Biochemist: Which surface of the target does this nanobody cover?

Structural biologist: A mostly helical face, with adjoining loops, of a Trigger factor C-terminal domain-containing protein. All the structures and outcomes here are computed predictions, with no assay behind them.

Biochemist: The target sequence is: MNDNQHTQVNIQATMITKAQLSSVGINLPDDQAQALIQHVEDTVNERISEEIVDSLDDAQLAELVALQGDDVPAEQVEAWIRERVPEYDEIIEDNVTIVLGELVENSEAIQQQ

The starting nanobody, numbered sequentially rather than by an antibody scheme, is: QVQLVESGGGLVQAGGSLRLSCAASGSISRASIMGWYRQAPGKQRELVAAILGSGFTNYGDFVKGRFTISRGNAKNTVYLQMNSLSVEDTAVYYCAALLLRALGDNQEYWGQGTQVTVSS

Co-folded model of the target and the binder:
Amino acid sequence: MNDNQHTQVNIQATMITKAQLSSVGINLPDDQAQALIQHVEDTVNERISEEIVDSLDDAQLAELVALQGDDVPAEQVEAWIRERVPEYDEIIEDNVTIVLGELVENSEAIQQQ
Amino acid sequence: QVQLVESGGGLVQAGGSLRLSCAASGSISRASIMGWYRQAPGKQRELVAAILGSGFTNYGDFVKGRFTISRGNAKNTVYLQMNSLSVEDTAVYYCAALLLRALGDNQEYWGQGTQVTVSS
């Protein structure tokens, strides 16, 4: 059965919202909030990408590189990764938690100024 | 967001060498797969060389040790040293970056390409 619009795709980690920033005490004008959100999402994706690449052996890395040149849909690349990296969901969840925790710490430091 | 700018292409005689450069504007993740692809008229685009932030490299079978990919100190620039060029290496060479995104669509960025022409 089709889910409610986008609930099938667990992209919560890449869709940091202004409400999430507010929930950790960060209240910024929309322009600044959007810039912070983009930075957080980039940071999370960088950390996740590093762990995924570190989990693959040389043959698997060669396969991943070949997929880039074949115009393969993103869902197929994600499925390929999930098959070879069984800890994929844990990697995502852990890194989102880390980056949000660092954000809270930074907001506390900023508030001390 | 990311723009890739190639340079270093041109005309060279068979047996000669060229060095291609690709500079990324903006921040590129160290986990990004960066590389070079080429396409000759009427042929499919094919991998020439790829490099990861870990230092892992992968080459197309036709390279046969003639080309070397490397990253600059800043990690946002990649180079392709091409030696022992032959007429079969004539193509447009594209720099590409794959930014692997765990949640959401992967992002592929492509340069506009630089022509390499090898004359006999």
């Amino acid at each position: 059965m089709n889910d409610n619009q986008h609930t099938q795709v667990n992209i919560q980690a890449t869709m940091i919202t202004k409400a999430q920033l507010s929930s950790v005490g960060i209240n910024l004008p929309d322009d600044q909030a959007q810039a912070l959100i983009q930075h957080v999402e980039d940071t999370v994706n960088e950390r996740i990408s590093e762990e995924i690449v570190d989990s693959l052996d040389d043959a698997q890395l060669a396969e991943l590189v070949a997929l880039q040149g074949d115009d393969v849909p993103a869902e197929q690349v994600e499925a390929w990764i999930r098959e070879r990296v069984p800890e994929y969901d844990e990697i995502i969840e852990d890194n989102v938690t880390i980056v949000l925790g660092e954000l809270v710490e930074n907001s506390e430091a900023i508030q001390q100024q | 967001q990311v723009q890739l700018v190639e340079s270093g292409g041109g005309l060279v005689q068979a047996g000669g060498s060229l060095r291609l450069s690709c500079a990324a504007s903006g921040s590129i993740s160290r986990a990004s797969i960066m590389g070079w692809y080429r396409q000759a008229p009427g042929k499919q685009r094919e991998l020439v060389a790829a490099i990861l932030g870990s230092g892992f490299t992968n080459y197309g079978d036709f390279v046969k040790g003639r080309f070397t990919i490397s990253r600059g100190n800043a990690k946002n620039t990649v180079y392709l040293q091409m030696n022992s060029l032959s007429v079969e290496d004539t193509a447009v060479y594209y720099c590409a970056a794959l930014l692997l995104r765990a949640l959401g669509d992967n992002q592929e960025y492509w340069g506009q390409g630089t022509q390499v022409t090898v004359s006999s």

Each mutant is made from the incumbent, the best design so far, and compared with it. What does A102S in the binder's CDR3 do?

Structural biologist: It underperforms in silico. Serine adds a hydroxyl to a small nonpolar side chain, but neither design docks reliably, so there are no contacts to explain the difference.

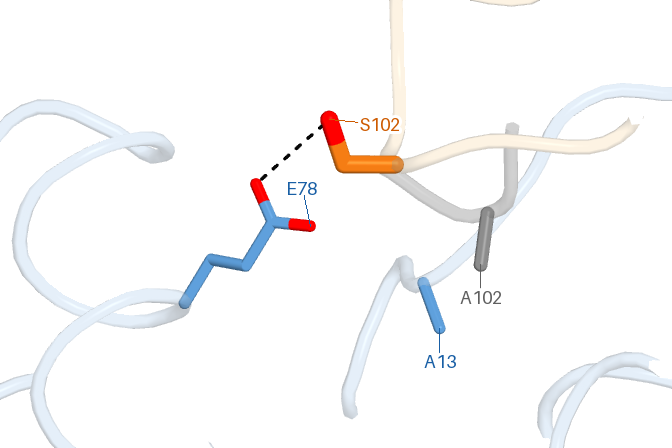
A102S, with the old side chain in gray, the new one in orange, and target residues A13 and E78 in blue. These views use one predicted model apiece and draw its polar contacts as dashes; the text goes by what most predictions agree on, which may be fewer bonds.

Biochemist: And N58E, in CDR2?

Structural biologist: It outperforms the start in silico and becomes the incumbent. The binder now settles into a credible pose. Its new glutamate only grazes the target's A62, though, which hardly explains the gain.

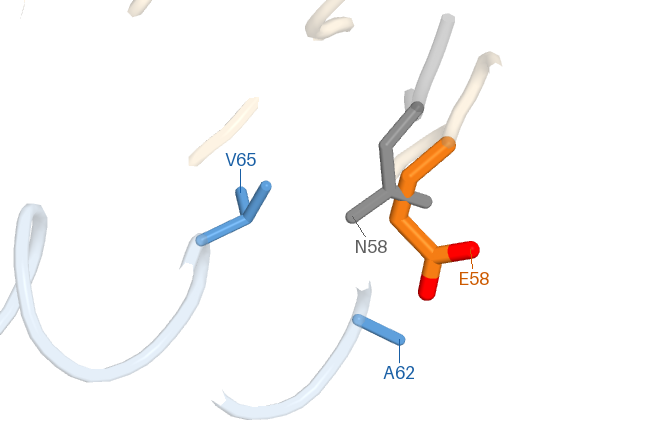
N58E beside target residues A62 and V65.

Biochemist: What about L100T in CDR3?

Structural biologist: That is predicted to be very damaging. The leucine lightly touches the target's N45, S49 and V77, yet with threonine the pose becomes uncertain. Perhaps leucine supports the loop's shape in a way that a smaller, polar, beta-branched residue cannot.

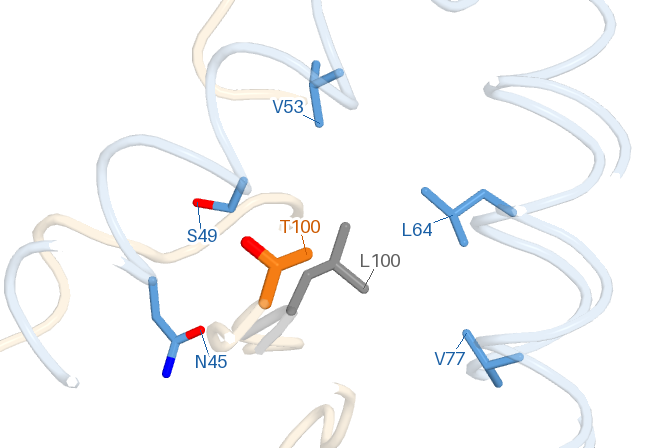
L100T overlaid on the earlier pose, with target residues N45, S49 and V77.

Biochemist: Further along that loop, how does L103S fare?

Structural biologist: It is predicted to bind far worse. The binder's L103 rests against the target's E41 and V44, and its backbone hydrogen-bonds to N45. The serine mutant has no dependable placement, which suggests that the lost nonpolar bulk matters.

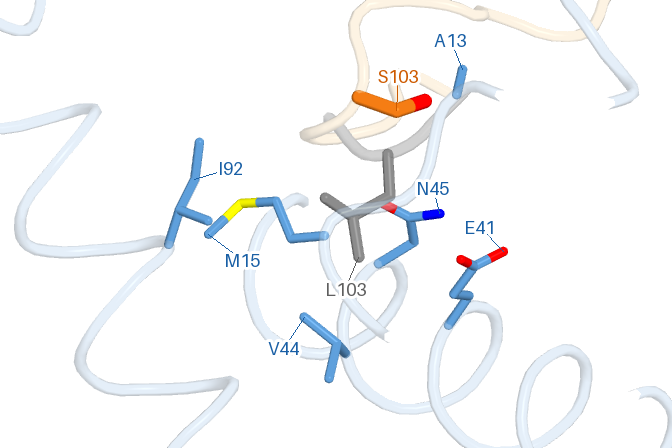
L103S overlaid on the earlier pose, near target residues E41, V44 and N45.

Biochemist: And a charge at the same position, L103D?

Structural biologist: It also underperforms badly in silico, again without a reliable pose. Aspartate gives up leucine's greasy surface and would put a negative charge near the target's E41. Since neutral serine fails too, lost packing is the simpler inference.

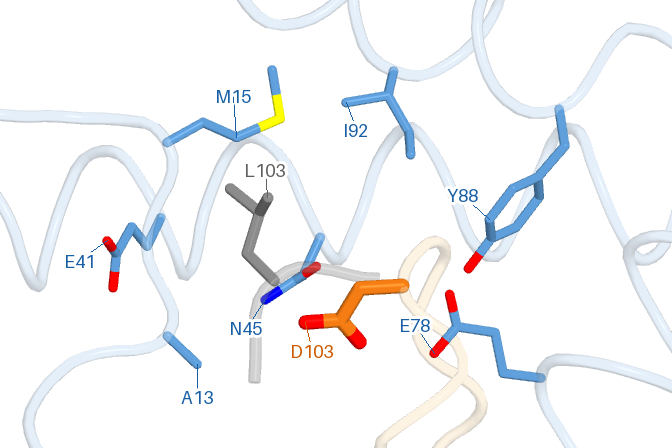
L103D overlaid on the earlier pose, near target residues M15, E41 and N45.

Biochemist: What happens with R30S in CDR1?

Structural biologist: It is predicted to be advantageous, and joins N58E in the incumbent. The arginine forms a salt bridge with the target's E50, whereas serine just brushes E46 and E50. The contacts don't account for the gain, though holding a long, flexible, charged side chain in place may cost more than the bridge returns.

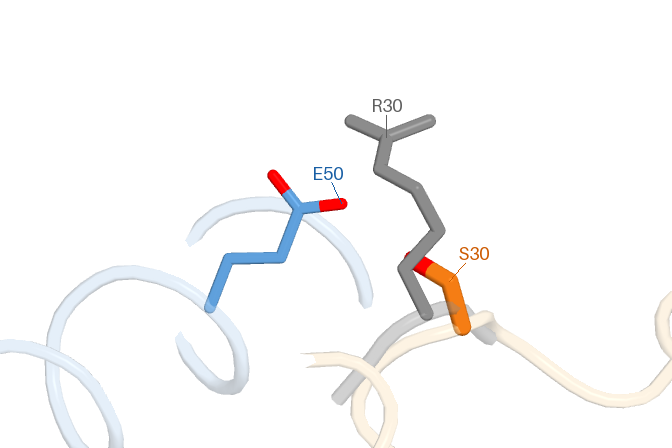
R30S beside target residue E50.

Biochemist: How does A102S behave on this background?

Structural biologist: It is predicted to bind much worse. Here the alanine nestles against the target's I48 and I92, with its backbone hydrogen-bonded to N45, while the mutant cannot be placed with confidence. A hydroxyl between those isoleucines would probably shed water without finding a partner.

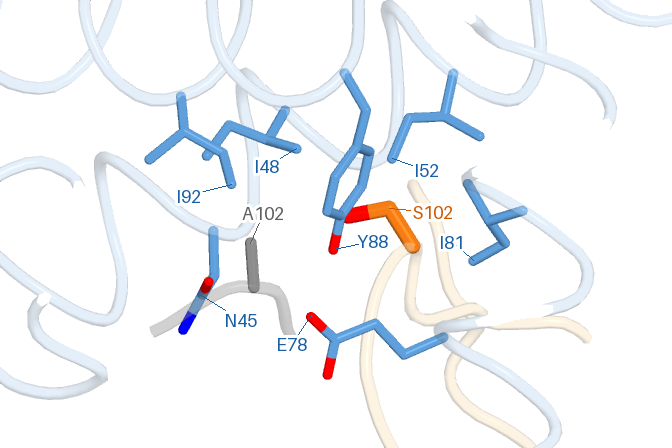
A102S overlaid on the earlier pose, among target residues N45, I48 and I92.

Biochemist: What about F56I in CDR2?

Structural biologist: In silico it underperforms by a wide margin. The phenylalanine lies across the target's D58, L61 and A62, while isoleucine only skims D58 and L61, so the broad ring seems to cover this helix better. Elsewhere, the binder's W110 gains packing on target G69, and its G104 loses a backbone-to-backbone hydrogen bond with target T14.

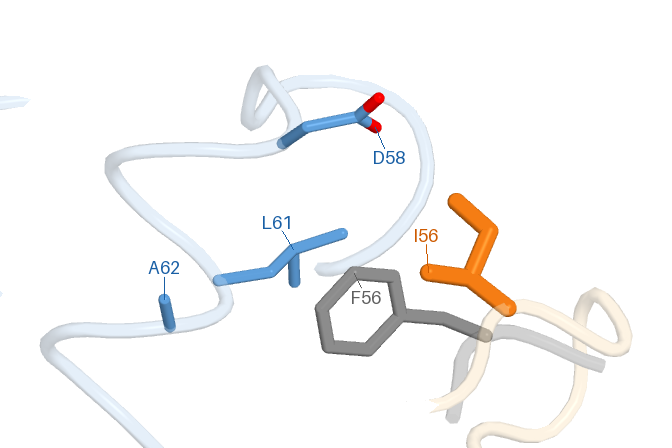
F56I with target residues D58, L61 and A62.

Biochemist: And R101S in CDR3?

Structural biologist: This mutation is predicted to be severely damaging. The arginine makes a salt bridge with the target's D42 and leans on N45; with serine, no convincing pose emerges. Its reach and charge probably help anchor the loop. The same substitution helps at binder position 30, so a salt bridge alone says little about a residue's worth.

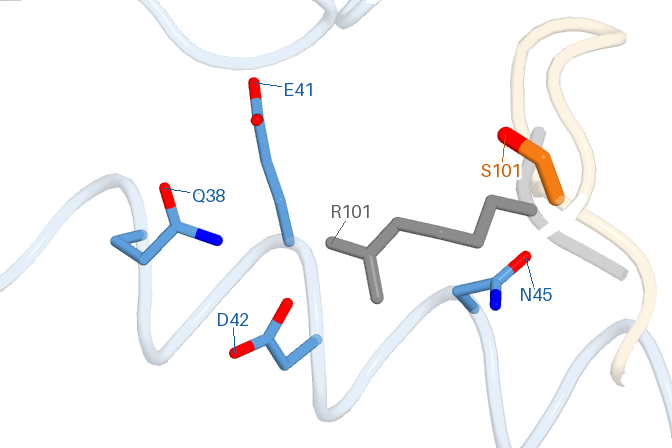
R101S with target residues Q38, E41, D42 and N45.

Biochemist: What does L52I do in CDR2?

Structural biologist: It is predicted to bind better and is carried forward. Isoleucine keeps leucine's contacts with the target's V53 and L61 and adds V65, so its branching seems to suit this hydrophobic patch. The wider interface shifts too. Binder S29 and L100 gain a hydrogen bond and packing, respectively, with target S49, and the backbone of binder I33 bonds to target Q68. Meanwhile, the binder's I33, A102 and L103 lose their respective packing on target V65, I48 and I16.

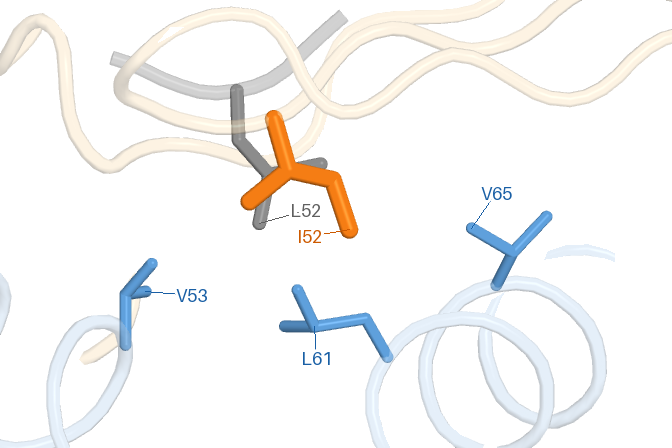
L52I with target residues V53, L61 and V65.

Biochemist: How about N106Y in CDR3?

Structural biologist: The mutant underperforms in silico. Asparagine sits against the target's V77, whereas tyrosine meets Q68. Hydrogen bonds from the binder's S29, I33 and Y37 to target S49, Q68 and G69, respectively, disappear, suggesting that the large ring nudges the binder out of register.

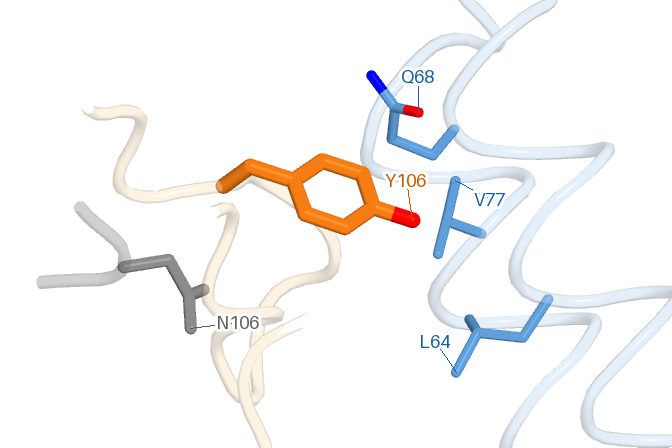
N106Y in the mutant's pose, with target residues L64, Q68 and V77.

Biochemist: And G104L, in the same loop?

Structural biologist: It is predicted to bind worse. The glycine backbone hydrogen-bonds to the target's E78, while leucine merely grazes E41. Binder A102 gains packing on target I48, and binder L103 trades target A13 for E41 and V44. However, the binder loses R101's salt bridge to D42 and S29's hydrogen bond to S49. Glycine may permit a turn that leucine resists.

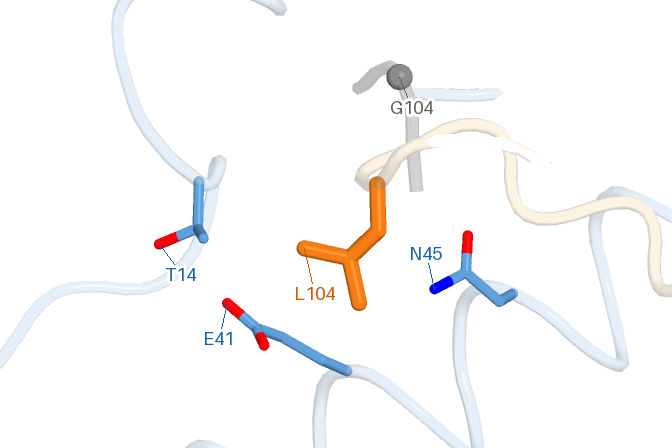
G104L in the mutant's pose, with target residues T14, E41 and N45.

Biochemist: Back in CDR2, what about E58L?

Structural biologist: It is predicted to be damaging. The glutamate by now rests on the target's A62, and leucine contacts both A62 and V65, so the contacts don't explain the loss. Glutamate is favored over both asparagine and leucine here, which might reflect its charge.

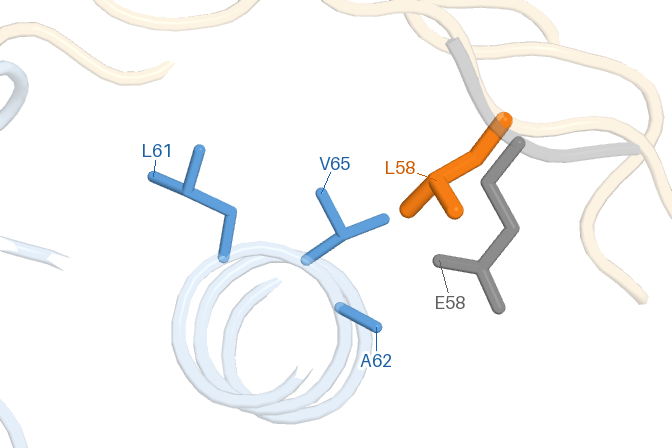
E58L with target residues L61, A62 and V65.

Biochemist: What comes of I52W?

Structural biologist: Predicted binding is far worse. Isoleucine fits against the target's V53, L61 and V65, but the tryptophan mutant finds no trustworthy pose. Its double ring is probably too large for a site that accepts leucine and prefers isoleucine.

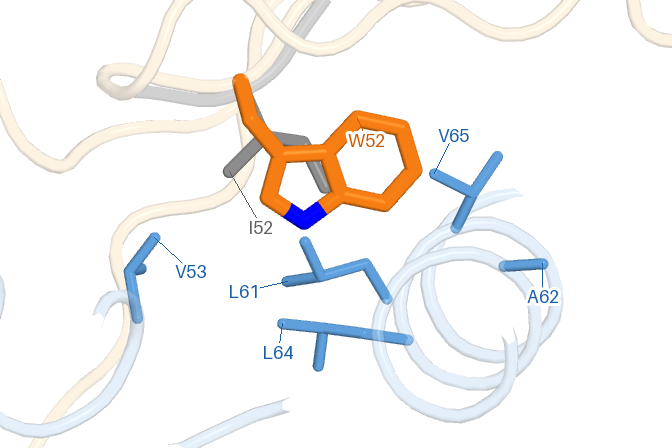
I52W overlaid on the earlier pose, with target residues V53, L61 and V65.

Biochemist: And L103M in CDR3?

Structural biologist: It is predicted to be tolerated, coming out about level, so the incumbent keeps leucine. In the current pose, leucine contacts the target's A13, T14 and M15, and its backbone hydrogen-bonds to Y88. Methionine retains only the M15 packing. Taken with serine and aspartate, this suggests that a sizeable hydrophobic side chain matters more than its exact partners.

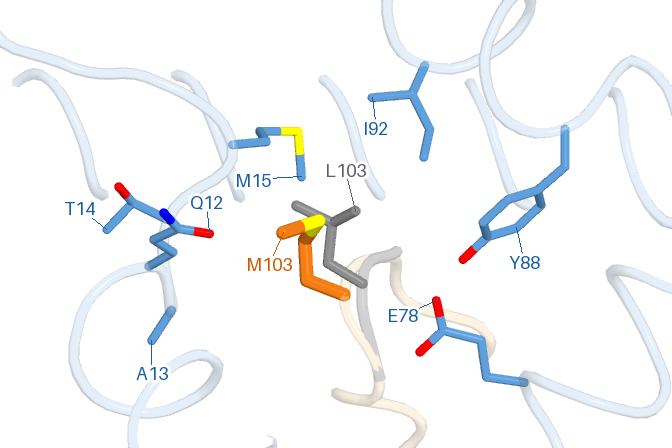
L103M with target residues A13, T14, M15 and Y88.

Biochemist: What does the nearby D105G do?

Structural biologist: It outperforms the incumbent in silico and replaces it. Aspartate lightly touches the target's E78, and glycine lightly touches A13. Removing a negative charge near E78, or loosening the loop, may let the neighbors settle. Binder A102 regains target I48, and binder L103 picks up target I16 and E41 while giving up A13 and its bond to Y88. Binder L100 also loses its packing on target S49.

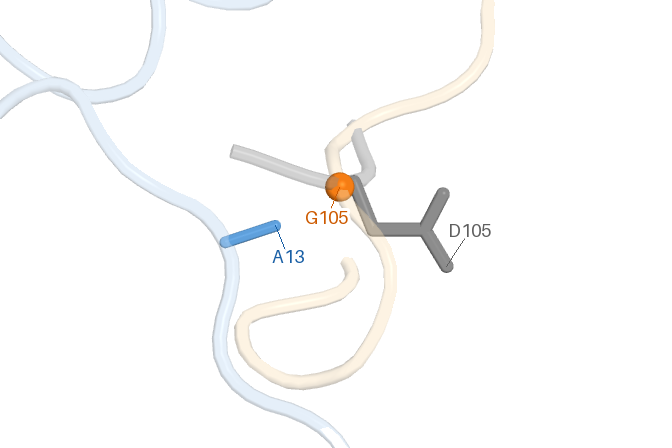
D105G beside target residue A13.

Biochemist: Which design ranks highest overall?

Structural biologist: The one carrying R30S, L52I, N58E and D105G. It has a confidently modelled interface and is predicted to bind far better than the start. Its sequence is: QVQLVESGGGLVQAGGSLRLSCAASGSISSASIMGWYRQAPGKQRELVAAIIGSGFTEYGDFVKGRFTISRGNAKNTVYLQMNSLSVEDTAVYYCAALLLRALGGNQEYWGQGTQVTVSS

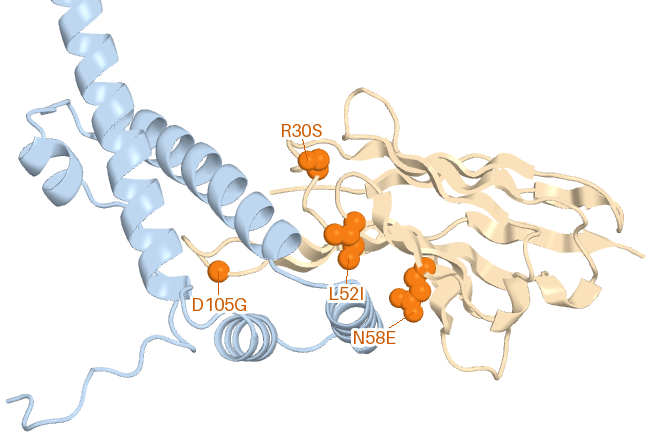
The final complex, with the target in pale blue, the binder in pale orange, and the side chains that differ from the start as orange spheres.

Biochemist: So what does this target want from a binder?

Structural biologist: The predictions favor well-fitted nonpolar side chains in CDR2: isoleucine at 52 against the target's V53, L61 and V65, and phenylalanine at 56 across its D58, L61 and A62. Beside them, glutamate is preferred at 58, and in CDR1 serine is preferred to arginine at 30.

In CDR3 they favor leucine at 100, arginine at 101 for target D42, alanine at 102 against target I48 and I92, and leucine or methionine at 103, followed by glycines at 104 and 105 and asparagine at 106. The binder's framework residues Y37, R45 and W110 also engage the target between V65 and D71, though no mutant tests them.

The predictions argue against small polar residues at binder positions 100 through 103, added bulk at 52, 104 or 106, and giving up the aromatic ring at 56.